The binding site on this C_GCAxxG_C_C family protein from Thermodesulfobacteriota posed a mixed chemical problem. Its helices and connecting loops presented acidic side chains, hydrophobic patches and exposed backbone groups close together, so the binder, a 123-residue nanobody, had to accommodate all three.

Target sequence: MVEATTSVDRFLNGYGCSQAILTHFCEQFDMDQLTALKISSAFPAGMQMAGICGAVTGAYMVLGLNFADQESCHSAGRTQVYEAVAEFTQRFRECHNTLDCKELLGCNIMTAEGKATADQENLFKTVCPTFVEDATRILQEMMASPGKPDKTLEVKS

Starting nanobody: QVQLVESGGGLVQAGGSLRLSCTASGRTSSIMLIAWFRQAPGKERDRVSAINWSFGGTWYHDSVKGRFTISRDNAKNTVYLQMNSLKPEDTAVYYCAALGRGRRPNNPSDFYWGQGTQVTVSS

Folding the sequences together gives this model.
Amino acid sequence: MVEATTSVDRFLNGYGCSQAILTHFCEQFDMDQLTALKISSAFPAGMQMAGICGAVTGAYMVLGLNFADQESCHSAGRTQVYEAVAEFTQRFRECHNTLDCKELLGCNIMTAEGKATADQENLFKTVCPTFVEDATRILQEMMASPGKPDKTLEVKS
Amino acid sequence: QVQLVESGGGLVQAGGSLRLSCTASGRTSSIMLIAWFRQAPGKERDRVSAINWSFGGTWYHDSVKGRFTISRDNAKNTVYLQMNSLKPEDTAVYYCAALGRGRRPNNPSDFYWGQGTQVTVSS
Repeated sequence: MVEATTSVDRFLNGYGCSQAILTHFCEQFDMDQLTALKISSAFPAGMQMAGICGAVTGAYMVLGLNFADQESCHSAGRTQVYEAVAEFTQRFRECHNTLDCKELLGCNIMTAEGKATADQENLFKTVCPTFVEDATRILQEMMASPGKPDKTLEVKS
Repeated sequence: QVQLVESGGGLVQAGGSLRLSCTASGRTSSIMLIAWFRQAPGKERDRVSAINWSFGGTWYHDSVKGRFTISRDNAKNTVYLQMNSLKPEDTAVYYCAALGRGRRPNNPSDFYWGQGTQVTVSS
């Protein structure tokens, strides 16, 4: 399972949301830290557009690493990845109602006014760690019980 | 549903100290952050300080920075506001407020509110 250093610890030490999540999980998929850091670097701040939260896009990268294989080069082989994305998205929305960075923060951090608000209220330290934590927890639950979107243990029947 | 109970308010002379407590109960696992607000007579409610419930990231309004310290004890579901070097202009009703998951940090109506505790600083 995932090692002791948490995604939230990485985030609080300067990693972007997506970077914190991907670098936390990457080594169990034989991806080195630098590669994970580079790939995930474009996704913080809602993909630099105040769009989808970096905790969510980071999680999607992990879902690809966990659920994709060589058959995922074909659209039919991506079904299990798309199902995992749908499941993660549903669980994240149950926690937070939205994936959208500007709705999660209540301001658009790609505007001067929205960025000033986030800085003045320190939203990246007071609010965003929770998104990183929740995304990480959902990933851990999904990878511990593959094929069980209702959170029951491995299928027994 | 989160319930909040404040305590620790009172009368203190300028330069003195008080420690406010805010104890949460109910669905405390849903809490993202706890904030302290204050409302002086005839004024709007102002945000004073905030702390992330699980991870402890903090924020302070400039008017209290260096004098007030917010902290938490999650084993007791309690957040503290240590108020040092108090000034008469700190006189207000202090409210503890919780923001739950799925709620907006920029909207006061999205918070769960305590009933408030009076802090009076005499000169």

All structures and outcomes came from a structure prediction model, and none was tested experimentally. Numbering is sequential along each chain rather than by an antibody scheme. Every replacement was made in the nanobody and compared with the baseline, the best design up to that round.

## Round 1: T58I

In CDR2, T58 hydrogen-bonded through its backbone to target N122. With T58I applied, predicted binding was maintained, and the baseline stood. Isoleucine kept the bond, which needs no particular side chain.

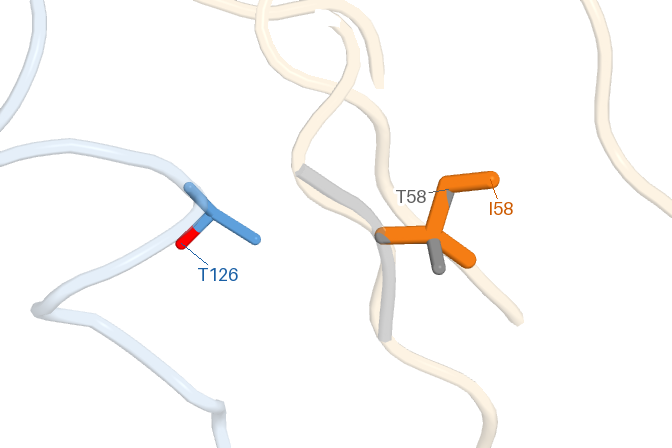
T58I near target T126, with the old side chain gray, the new one orange and the target blue. Only one of the repeated predictions is pictured each time, with dashes for its possible hydrogen bonds; only those that persist from model to model count as bonds in the text.

## Round 2: G102D/P105Q

In CDR3, G102 hydrogen-bonded through its backbone to the target's C95 backbone and N97, while P105 rested against target L105, L123 and V127. Swapped into the baseline, G102D/P105Q impaired predicted binding and was dropped. No reliable pose emerged. Crowding at 102 or polarity against the hydrophobic patch could have been responsible.

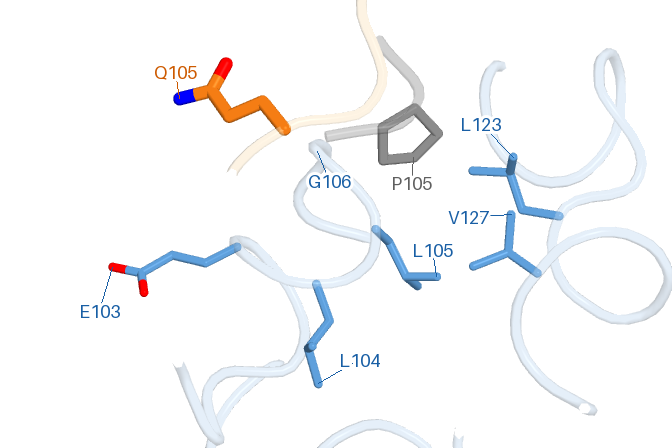
P105Q overlaid on the earlier pose, near target L105, L123 and V127.

## Round 3: G102F

G102F alone replaced the glycine bonded to target C95 and N97. The binder was now predicted to bind far less readily, and the replacement was discarded. It could not be placed with confidence, suggesting that this close backbone approach left no room for a ring.

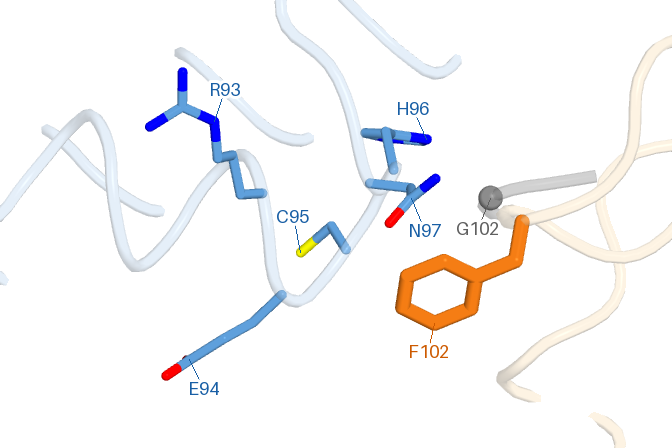
G102F with target residues R93 through N97.

## Round 4: R101D

CDR3 residue R101 formed salt bridges with target E133 and D134 and lay against H96, T130 and D134. With R101D applied, expected binding fell sharply, so arginine stayed. The pose became uncertain, probably because a short, negative side chain now faced two carboxylates.

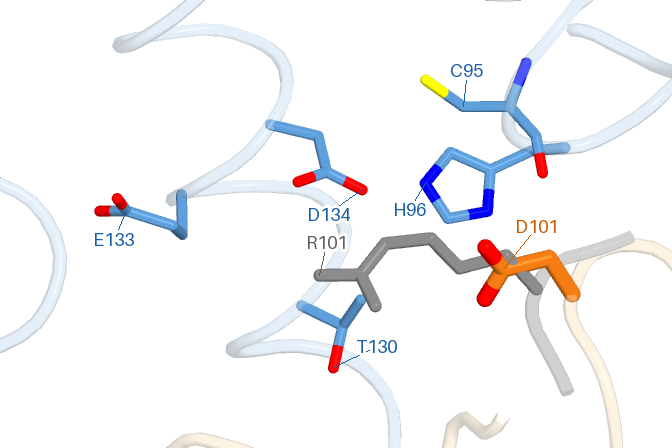
R101D with target H96, T130, E133 and D134.

## Round 5: S54Y/R101K

S54 in CDR2 only grazed target E133, whereas R101 bridged both E133 and D134. Introduced together, S54Y/R101K weakened modelled binding and was rejected. No dependable pose resulted. Lysine preserved the charge but may have lacked arginine's reach and hydrogen-bonding capacity, although the tyrosine could equally have interfered.

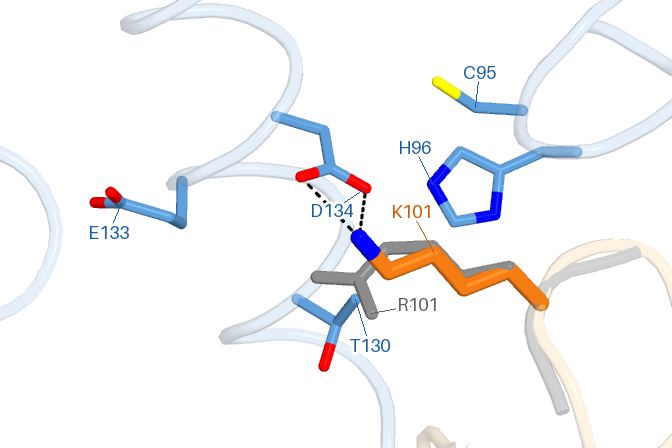
R101K with target H96, T130, E133 and D134.

## Round 6: N52Y

N52 in CDR2 sat against target T126 and hydrogen-bonded to its backbone and to T130. Carrying N52Y, the binder was expected to bind much less readily, and the baseline was retained. The model found no convincing pose. Tyrosine likely could not reproduce asparagine's compact pair of bonds.

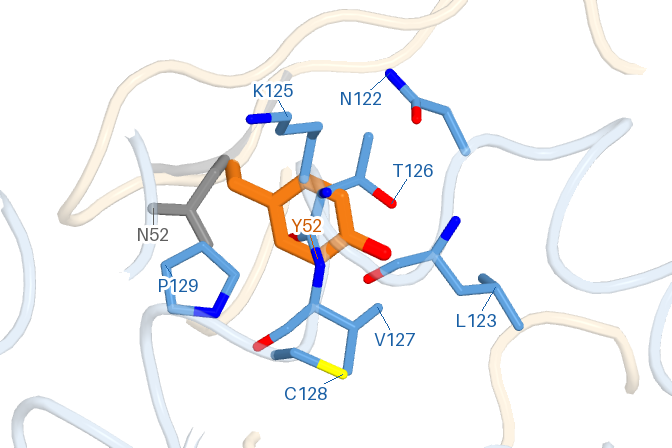
N52Y overlaid on the earlier pose, near target K125, T126 and V127.

## Round 7: N106H

CDR3 residue N106 touched target G106 and hydrogen-bonded to its backbone. With N106H applied, predicted binding was about the same, and asparagine stayed. Histidine bonded to the target's L105 backbone and E121 and contacted G106, T117, E121 and L123, but binder P105 lost contact with target V127. The gains and losses may have cancelled.

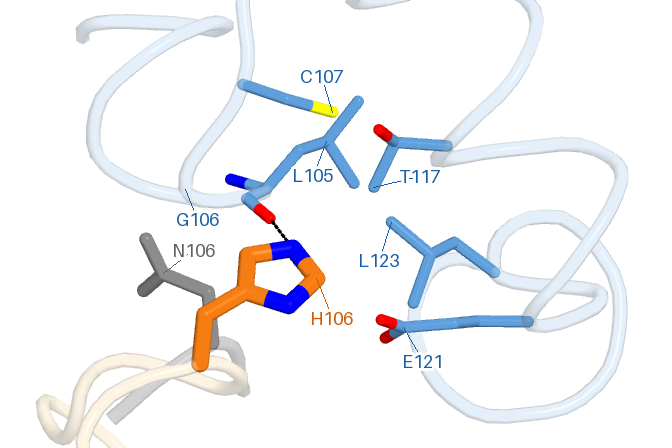
N106H with target L105, G106, T117, E121 and L123.

## Round 8: L33Y/R101Y

L33 in CDR1 brushed target T126 and V127, and R101 paired with E133 and D134. Swapped in, L33Y/R101Y severely impaired predicted binding and was set aside. The complex had no trustworthy pose. Losing the salt bridges was a plausible cause, though this round could not separate the two replacements.

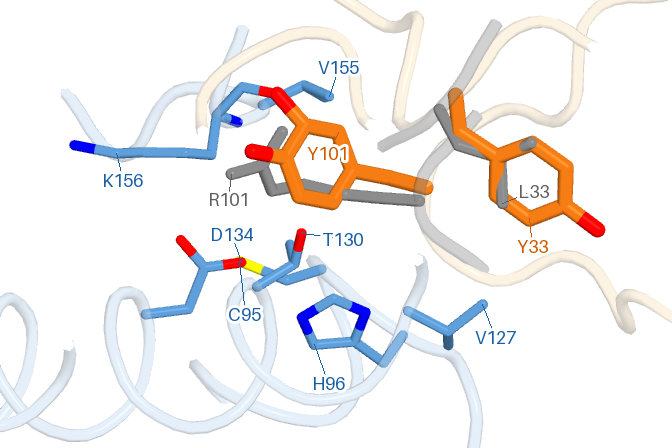
L33Y/R101Y with target H96, V127, T130 and D134.

## Round 9: N52T/G102W

N52 hydrogen-bonded to target T126 and T130, and G102 to C95 and N97. Bearing N52T/G102W, the binder was predicted to bind far less readily, and neither replacement was kept. Its placement was unresolved. Tryptophan probably crowded the target as phenylalanine had, leaving the effect of threonine unknown.

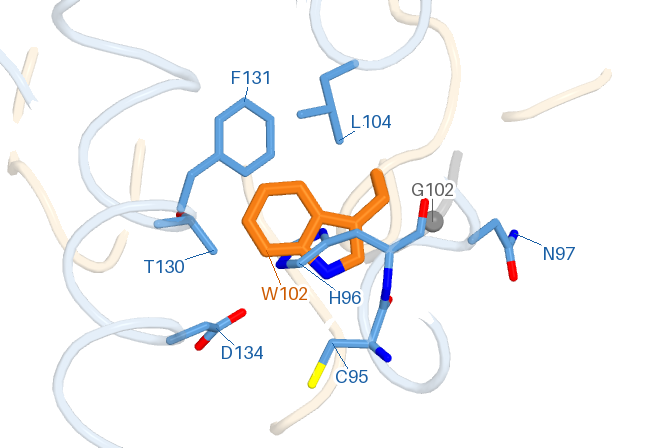
G102W overlaid on the earlier pose, near target C95, H96 and N97.

## Round 10: S54R/G57T

Both CDR2 residues were peripheral, S54 skimming target E133 and G57 skimming K125 and T126. With S54R/G57T applied, predicted binding was enhanced, and this became the baseline. R54 lay against E133 and formed a salt bridge with it. T57 contacted target L12 and K125 and hydrogen-bonded to the K125 backbone. Charge pairing and threonine's combination of methyl and hydroxyl groups may both have helped, but neither was tested alone.

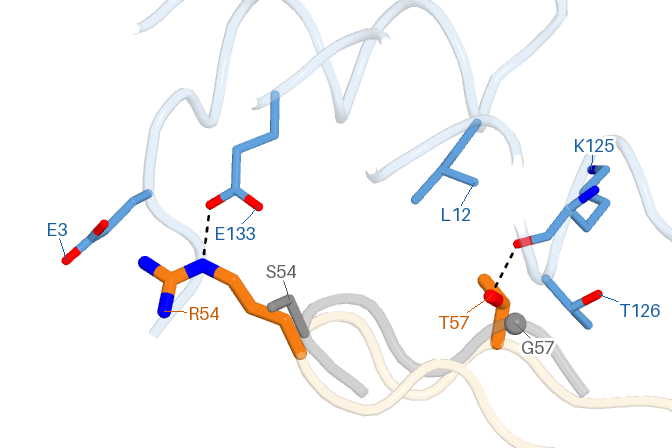
S54R/G57T with target L12, K125, T126 and E133.

## Round 11: F55L/G102A

F55 in CDR2 covered target V8, P129 and E133, while G102 bonded to C95 and N97. Placed in the baseline, F55L/G102A greatly weakened computed binding and was discarded. L55 kept the same partners, whereas A102 touched target H96 and lost both hydrogen bonds. Even a methyl group may have been too large there, although leucine's smaller surface could also have contributed.

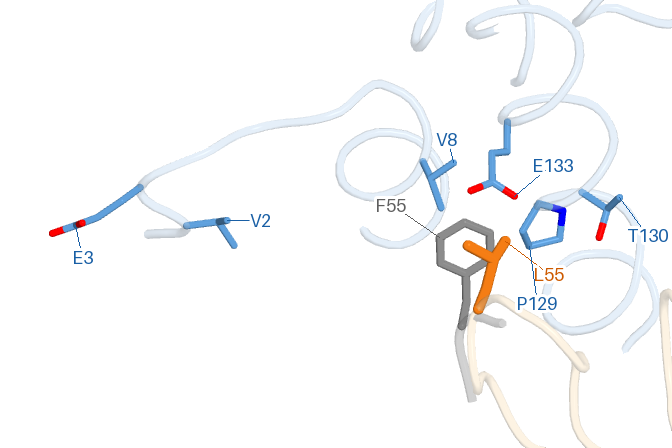
F55L with target V8, P129 and E133.

## Round 12: N106T

In the current baseline, N106 hydrogen-bonded to the backbone of target L105 and G106. With N106T, the binder was predicted to bind more readily, and the replacement was carried forward. Threonine kept both bonds and nestled against target G106 and C107. Its compact, branched shape presumably added contact without the disturbance to binder P105 seen with histidine.

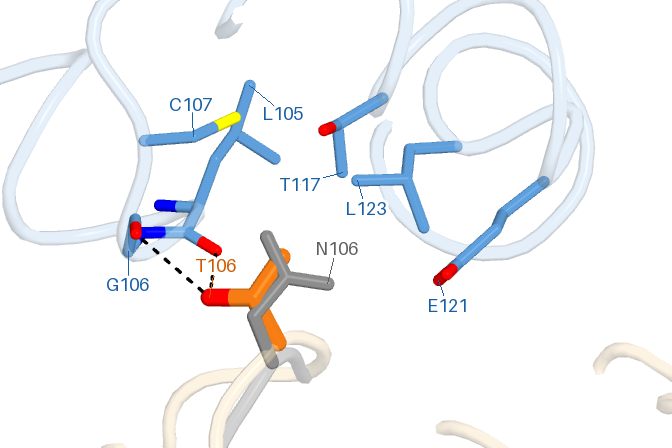
N106T with target L105, G106 and C107.

## Round 13: R103G

R103 in CDR3 made only glancing contact with target L104. With R103G applied, modelled binding improved, giving a new baseline. Glycine remained just as marginal, and binder R54 lost its close packing with target E133 while keeping the salt bridge. The contacts did not explain the gain, though greater loop freedom was one possibility.

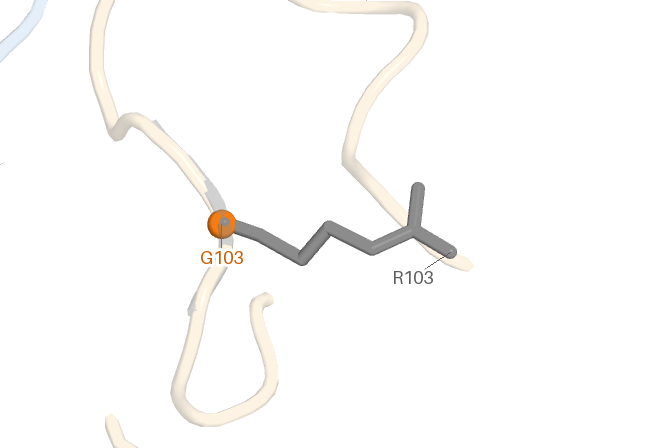
R103G, with no target residue near enough to draw.

## Round 14: M32F/P105W

M32 in CDR1 leaned on target V127 and T130, and P105 on L105, L123 and V127. Swapped into the baseline, M32F/P105W impaired predicted binding and was rejected. The nanobody adopted a different pose, with F32 against target H96, N97, T98, E103 and L104. W105 met E94 and N97 and made a backbone hydrogen bond with C95. One or both rings were probably too bulky for the original arrangement around V127.

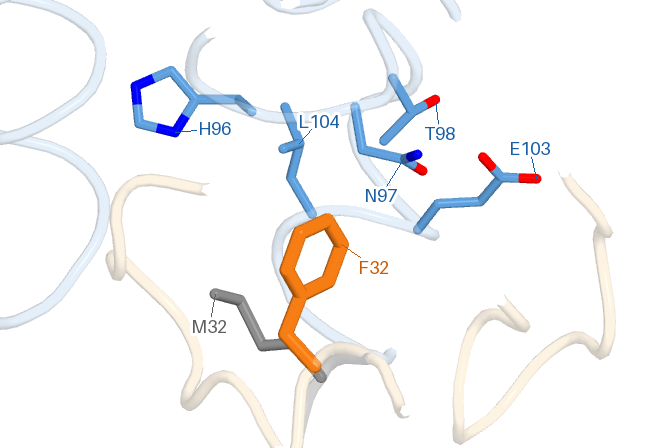
M32F near target H96, N97 and L104, with the old binder overlaid on the new pose.

## Round 15: L33Y

L33 now rested against target T126. Given L33Y alone, the binder was expected to bind less readily, so leucine stayed. Tyrosine reached both T126 and V127, but binder M32 lost its V127 contact, suggesting that the ring displaced a useful neighbour.

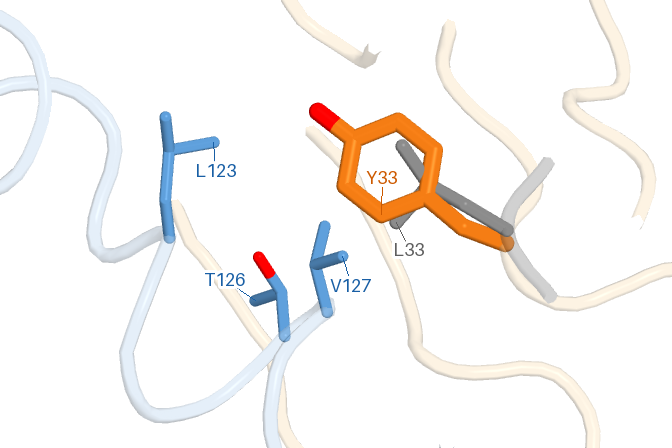
L33Y with target L123, T126 and V127.

## Final design and site preferences

The best design carried S54R/G57T/R103G/N106T. It was predicted to bind far better than the starting nanobody, with a confidently modelled interface.

Final sequence: QVQLVESGGGLVQAGGSLRLSCTASGRTSSIMLIAWFRQAPGKERDRVSAINWRFGTTWYHDSVKGRFTISRDNAKNTVYLQMNSLKPEDTAVYYCAALGRGGRPTNPSDFYWGQGTQVTVSS

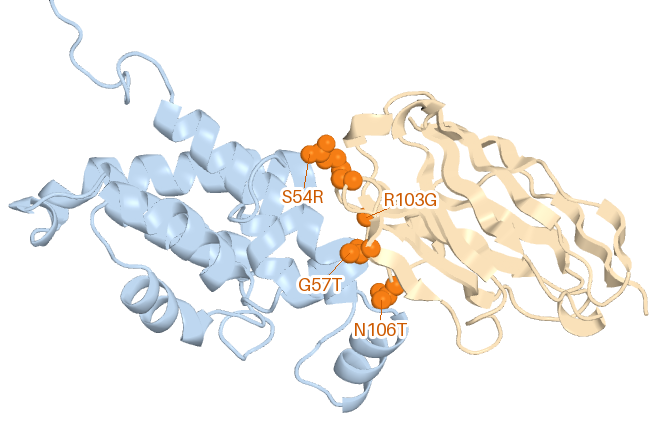
The final complex, with the target pale blue, the binder pale orange and the replaced side chains as orange spheres.

The predictions favored arginine at binder position 101, facing target E133 and D134, glycine at 102 for the backbone approach to C95 and N97, and asparagine at 52 for bonding to T126 and T130. Binder M32, L33 and P105 supplied modestly sized hydrophobic groups around target L105, L123, T126 and V127, while F55 covered V8 and P129. Binder W59 and framework R47 engaged the target's Q120–N122 stretch throughout the accepted designs but were never varied.

Modelled gains came from the R54/T57 pair, threonine at 106 and glycine at 103, while position 58 tolerated isoleucine. The predictions argued against any side chain tried at 102, an acid at 101, and aromatic rings at 33, at 52, or at 32 and 105 together. Added contacts tended to be favored only when the existing ones survived.